Student: The target is the bacterial iron-only hydrogenase system regulator, possibly a single domain of it.

Target sequence: MVMQNGSVIMAISQESRVETAVKVQDVLTKYGCYIRVRLGLHDAAVDHCSGSGLILLQLCGNMPLSDFERDLQMIPSVKIKYMKLDF

Starting nanobody, numbered sequentially along the chain: QVQLVESGGGSVQAGGSLRLSCAASGSTSSIQLYGWFRQAPGKEREGVAALSVLTGRTYYANSVKGRFTVSLDNAKNTVYLQMNSLKPEDTALYYCAASSVFSSRYSNEEEYTYWGQGTQVTVSA

Folding the sequences together gives this model.
Amino acid sequence: MVMQNGSVIMAISQESRVETAVKVQDVLTKYGCYIRVRLGLHDAAVDHCSGSGLILLQLCGNMPLSDFERDLQMIPSVKIKYMKLDF
Amino acid sequence: QVQLVESGGGSVQAGGSLRLSCAASGSTSSIQLYGWFRQAPGKEREGVAALSVLTGRTYYANSVKGRFTVSLDNAKNTVYLQMNSLKPEDTALYYCAASSVFSSRYSNEEEYTYWGQGTQVTVSA
């Protein structure tokens, strides 16, 4: 069965990118073969760049999501949300 | 549209056990997160347990770890809260909640769209 595995969308919120970005990147690299799309977002203003960040992912269907979730949750101050799109 | 109906509440002596049930009906295939909350008289509602439908992972408040177990029977669209080693402090109105989005902030009420009516649990000393 080919699930619409590209239909799992995850958001990763980082309270402080400076402190968590390397650890988050290490996890993303470990699971890199399961990540189809990856976007990094942060607030930018005329006079400063925000330290917080948001990463948006589209995951492939054979992603070991429970292990991926666990590894991300071990990083302090990282929060995640995900949903399965059924279209 | 999802409806949640809790059952299984009641009175029990400290050290006893109860199992709560939450039957989900309606558009249940979109649910990704179930949560159990409780509200004692005069207190704010607090999250006690949660379960990710997609991964099967379970989450617990520190005050109930090792005593409570959340589980899902996906065929019956019914989520359970097994409560063991009950203490008088567990006395509360217990609510089932659900969302179409999993969130690691699973103890925050704002993450949940659907709520049941609650079932009373009373633990006597």

Tutor: Every structure and outcome here is a computational prediction, not a measurement.

Student: What does the replacement Tyr59Pro do in the binder's CDR2?

Tutor: Tyr59 hydrogen-bonds to the target's Glu69. With proline, the modelled interaction gets weaker. The new residue makes no lasting contact with the target, and its constrained backbone may also distort this part of the binder.

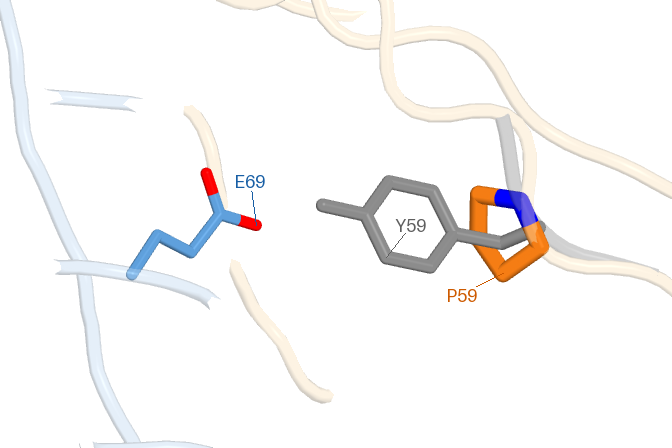
Tyr59Pro is shown with target Glu69, with the old side chain gray, the new one orange and the target residue blue. In every panel, a dashed line is a polar contact in that particular model; only those that persist from model to model count as bonds in the text.

Student: And Ser52Arg, in the same loop?

Tutor: Ser52 hydrogen-bonds to the target's Tyr82. Predicted affinity decreases sharply. The variant cannot be placed reliably on the target, so its contacts are unknown, but arginine is probably too large for the space serine occupies.

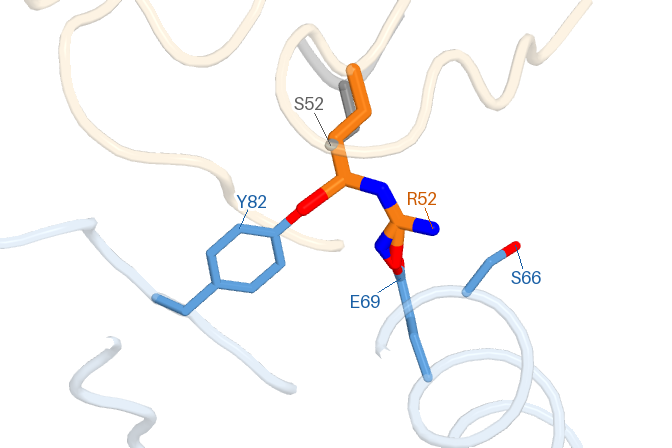
Ser52Arg is shown with target Ser66, Glu69 and Tyr82.

Student: What about Tyr59His, again changing the tyrosine that bonds to target Glu69?

Tutor: This replacement is predicted to be tolerated, with no gain, so Tyr59 stays. Histidine only grazes Glu69. That suggests the hydrogen bond is dispensable, and that proline's cost comes from its backbone or the missing aromatic ring.

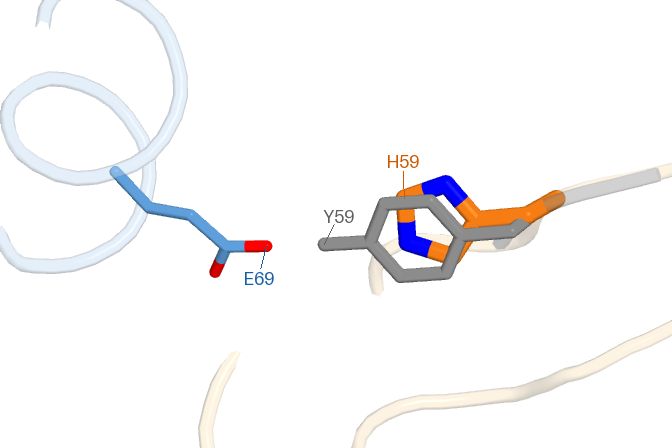
Tyr59His appears beside target Glu69.

Student: How does Arg57Lys fare, also in CDR2?

Tutor: Arg57 lies against Ser66, Glu69 and Arg70 on a target helix, forming a salt bridge with Glu69. Predicted affinity is about the same, and arginine is kept. Lysine only brushes those three residues, so retaining a positive charge near Glu69 may matter more than close packing.

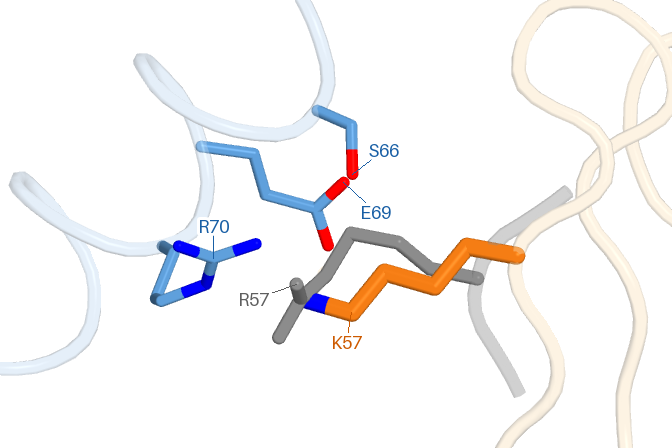
Arg57Lys is drawn with target Ser66, Glu69 and Arg70.

Student: What happens with Ser103Asp, in the binder's CDR3?

Tutor: Ser103 rests against Lys81 on a target strand. The variant is expected to be a weaker binder. Aspartate keeps that contact and adds a salt bridge, but the binder's Arg105 now sits close to Lys81. Repulsion between those positive charges may outweigh the new pairing.

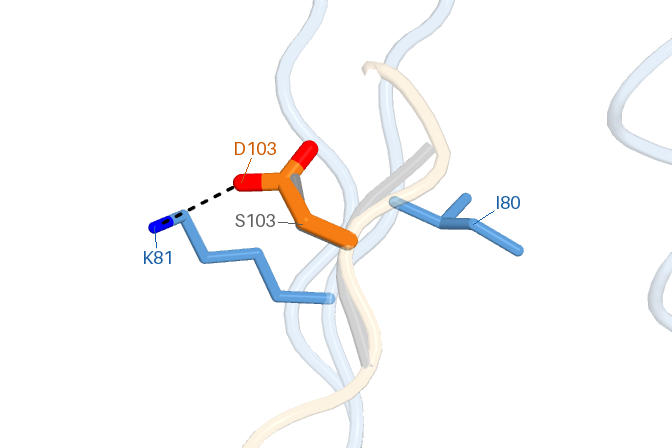
Ser103Asp is shown with target Ile80 and Lys81.

Student: And the opposite charge, Ser103Lys, at that contact with target Lys81?

Tutor: It is predicted to be severely damaging. No dependable binding arrangement emerges, plausibly because lysine repels Lys81. Taken together, the two variants suggest that a small, neutral residue suits this spot.

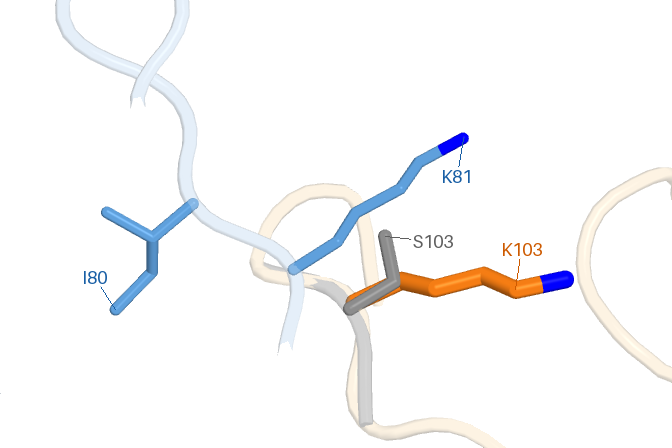
Ser103Lys appears with target Ile80 and Lys81.

Student: What does Val101Leu do in the same loop?

Tutor: Val101 sits against the target's Lys81 and Met83. With leucine, predicted affinity decreases. It keeps both contacts and also reaches target Tyr82, so the contacts do not explain the loss. Perhaps the shorter, beta-branched valine better supports the loop's shape.

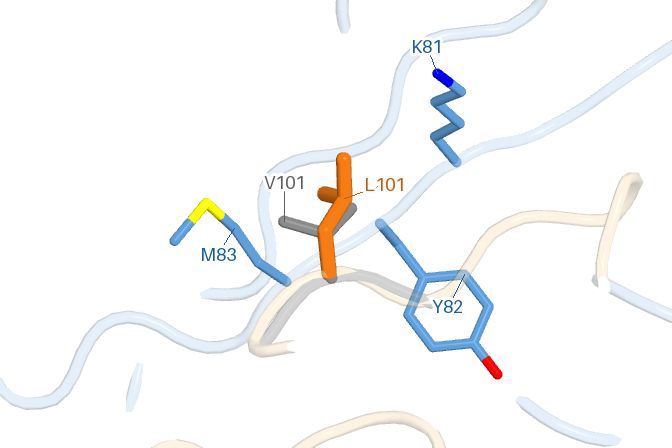
Val101Leu is drawn with target Lys81, Tyr82 and Met83.

Student: What about its neighbour, with Phe102Met?

Tutor: Phe102 nestles against the target's Glu69, Ile80 and Tyr82, and its backbone hydrogen-bonds to that of Tyr82. The modelled interaction gets weaker. Methionine preserves the bond and the packing with Tyr82 but loses Glu69 and Ile80. The broad ring seems better able to span the target's helix and strand.

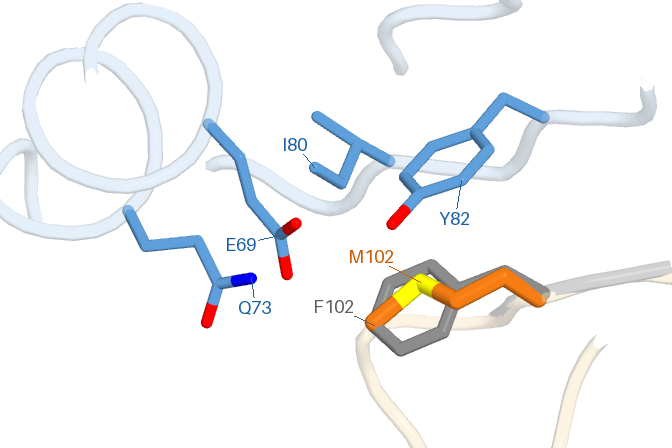
Phe102Met is shown with target Glu69, Gln73, Ile80 and Tyr82.

Student: How does Arg105Glu turn out, further along CDR3?

Tutor: Arg105 lies against the target's Lys79. Predicted affinity increases, and this variant becomes the running best. Glutamate still contacts Lys79, though without a salt bridge. Elsewhere, binder Thr55 gains a hydrogen bond to target Glu69, and binder Tyr59 now touches and hydrogen-bonds to target Gln73. A likely reason is that a negative charge suits the strand carrying Lys79 and Lys81 better than a positive one.

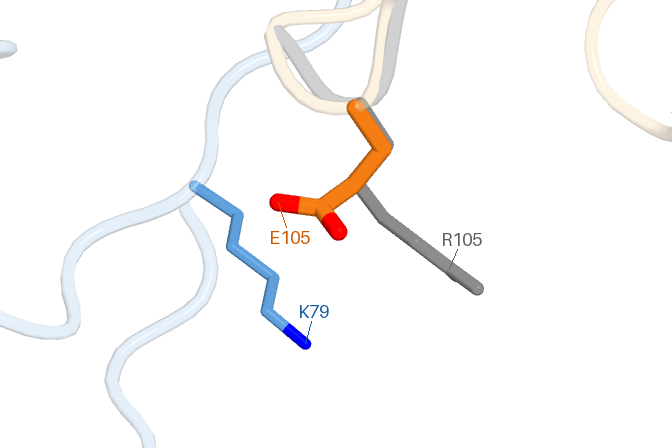
Arg105Glu appears beside target Lys79.

Student: With Glu105 carried forward, what does Arg57Gln do?

Tutor: Arg57 still contacts the target's Ser66, Glu69 and Arg70, with its salt bridge to Glu69. This variant is expected to be a weaker binder than the running best. Glutamine only skims Ser66 and Glu69. Since lysine is tolerated with similarly light contact, the missing charge is the likelier cause.

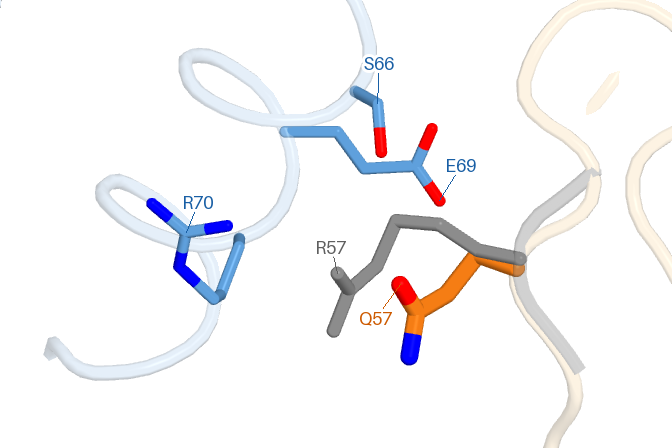
Arg57Gln is drawn with target Ser66, Glu69 and Arg70.

Student: And Arg57Trp, in place of that same arginine on the target helix?

Tutor: Predicted affinity decreases. Tryptophan leans on the target's Ser66 and Arg70 and hydrogen-bonds to the Ser66 backbone, but the salt bridge is gone. Binder Thr55 also loses its bond to target Glu69, and binder Tyr59 lets go of target Gln73. The new contacts apparently cannot make up for these losses.

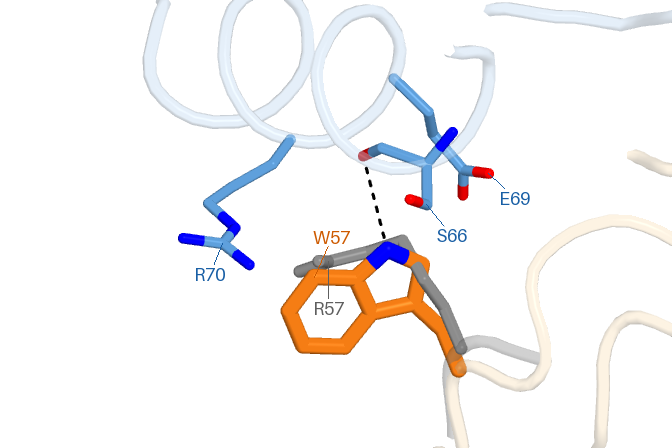
Arg57Trp is shown with target Ser66, Glu69 and Arg70.

Student: What if Arg57Tyr replaces that salt-bridging arginine?

Tutor: The modelled interaction gets much weaker. Tyr57 finds no stable contact, and binder Tyr59 loses its hydrogen bonds to target Glu69 and Gln73, along with its packing against Gln73. In CDR3, Glu105 gains a salt bridge to target Lys79 and Tyr106 a hydrogen bond to target Gln73. Those gains seem too small to offset a loosened CDR2.

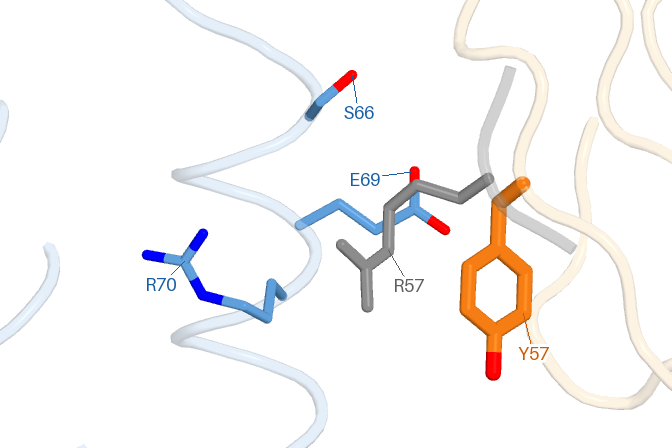
Arg57Tyr appears with target Ser66, Glu69 and Arg70.

Student: How does Phe102Met behave now that the binder has Glu105?

Tutor: The ring still touches the target's Glu69, Ile80 and Tyr82. The replacement is again predicted to be damaging. Methionine keeps only the packing and backbone bond with Tyr82, and binder Tyr59 loses target Gln73. The same result in both backgrounds supports a preference for the ring.

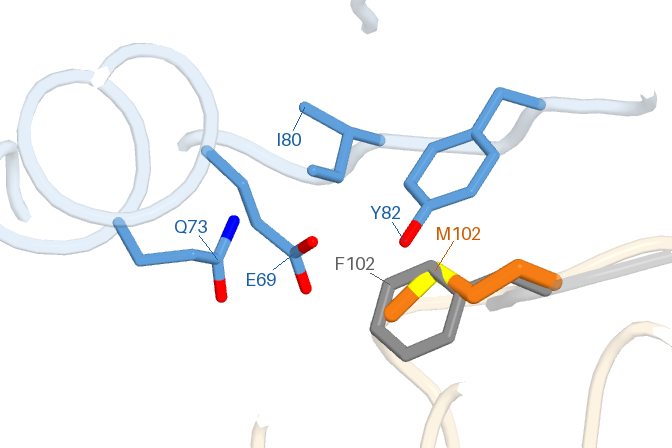
Phe102Met is drawn with target Glu69, Gln73, Ile80 and Tyr82.

Student: What about Gln32Asp, in the binder's CDR1?

Tutor: Gln32 makes only glancing contact with the target's Met83 and Lys84. Predicted affinity is essentially unchanged, so glutamine stays. Aspartate hydrogen-bonds to the Lys84 backbone, while binder Tyr59 stops packing against target Gln73. These changes may cancel, or this peripheral position may contribute little.

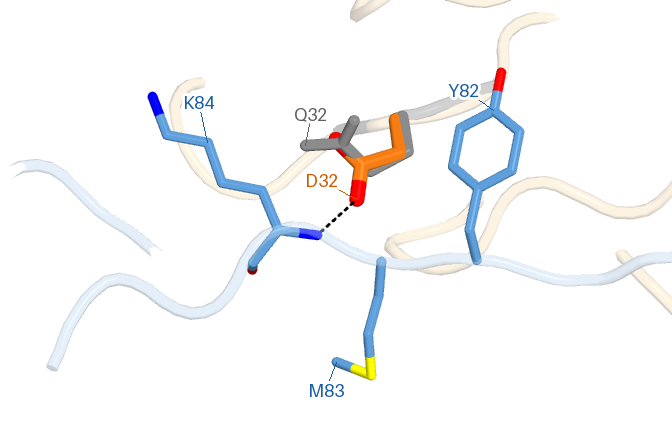
Gln32Asp is shown with target Tyr82, Met83 and Lys84.

Student: What does Ser104Leu do, back in CDR3?

Tutor: Ser104 sits against the target's Ile80 and hydrogen-bonds to its backbone through both its own backbone and its hydroxyl. The variant is expected to be a far weaker binder. Leucine keeps the backbone pairing and touches target Glu69, Gln73 and Ile80, but cannot make the hydroxyl's bond. Binder Thr55 loses its bond to Glu69, and binder Tyr59 its hold on Gln73, suggesting that the added bulk also disturbs CDR2.

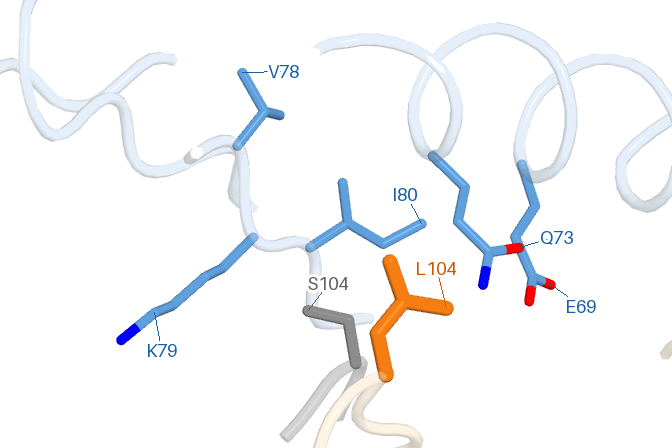
Ser104Leu appears with target Glu69, Gln73, Val78, Lys79 and Ile80.

Student: And Thr55Ser, in CDR2?

Tutor: Thr55 rests against the target's Leu65 and Ser66 and hydrogen-bonds to Glu69. The replacement is predicted to be advantageous, and the variant becomes the running best. Serine keeps the Leu65 contact and the Glu69 bond and adds a hydrogen bond to target Tyr82. The Ser66 contact goes, as do binder Tyr59's contacts with target Gln73. Removing the methyl group may let the hydroxyl settle between Glu69 and Tyr82.

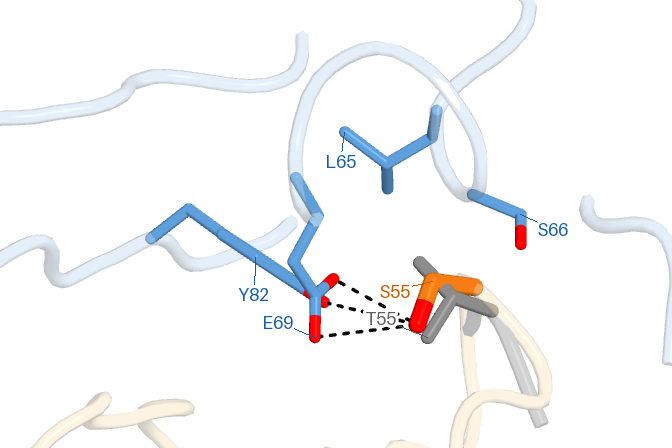
Thr55Ser is drawn with target Leu65, Ser66, Glu69 and Tyr82.

Student: Which design is best overall?

Tutor: The one carrying Arg105Glu and Thr55Ser, which is expected to be a much stronger binder than the starting nanobody and has a confidently predicted interface.

Final sequence: QVQLVESGGGSVQAGGSLRLSCAASGSTSSIQLYGWFRQAPGKEREGVAALSVLSGRTYYANSVKGRFTVSLDNAKNTVYLQMNSLKPEDTALYYCAASSVFSSEYSNEEEYTYWGQGTQVTVSA

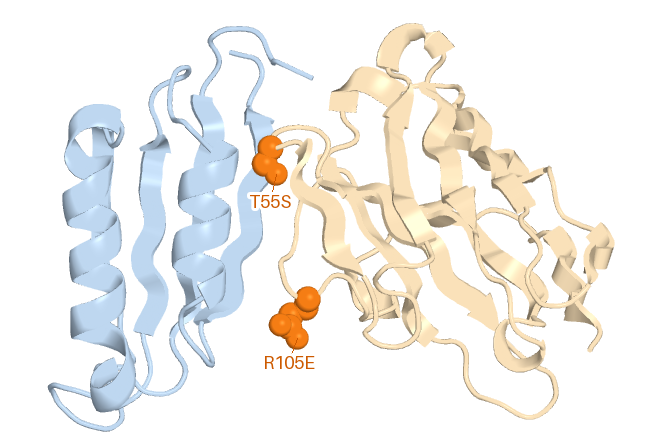
The whole final complex is shown with the target pale blue, the binder pale orange and the changed side chains, Ser55 and Glu105, as orange spheres.

Student: So what does this target want from a binder?

Tutor: The predictions favor a CDR3 that pairs with the target strand, with binder Phe102 and Ser104 bonding backbone to backbone with target Tyr82 and Ile80. In that loop they favor compact valine at 101, an aromatic ring at 102, small neutral serine at 103 and a small hydroxyl side chain at 104. Acidic residues face the target's lysines, with binder Glu105 beside Lys79 and binder Glu111 forming a salt bridge with Lys81.

In CDR2, they favor serines at 52 and 55, both bonding to target Tyr82, while Leu54 lies against target Val8, Leu65 and Tyr82. Binder position 57 does best with a positive charge near target Glu69, although the final model shows packing there without the salt bridge. Position 59 accepts tyrosine or histidine.

The predictions argue against bulky replacements at binder positions 52 and 104, either charge at 103, neutral residues at 57, proline at 59, leucine at 101 and methionine at 102. Extra contacts alone do not ensure higher predicted affinity, and small polar side chains that reach their hydrogen-bond partners often fare better here than larger ones.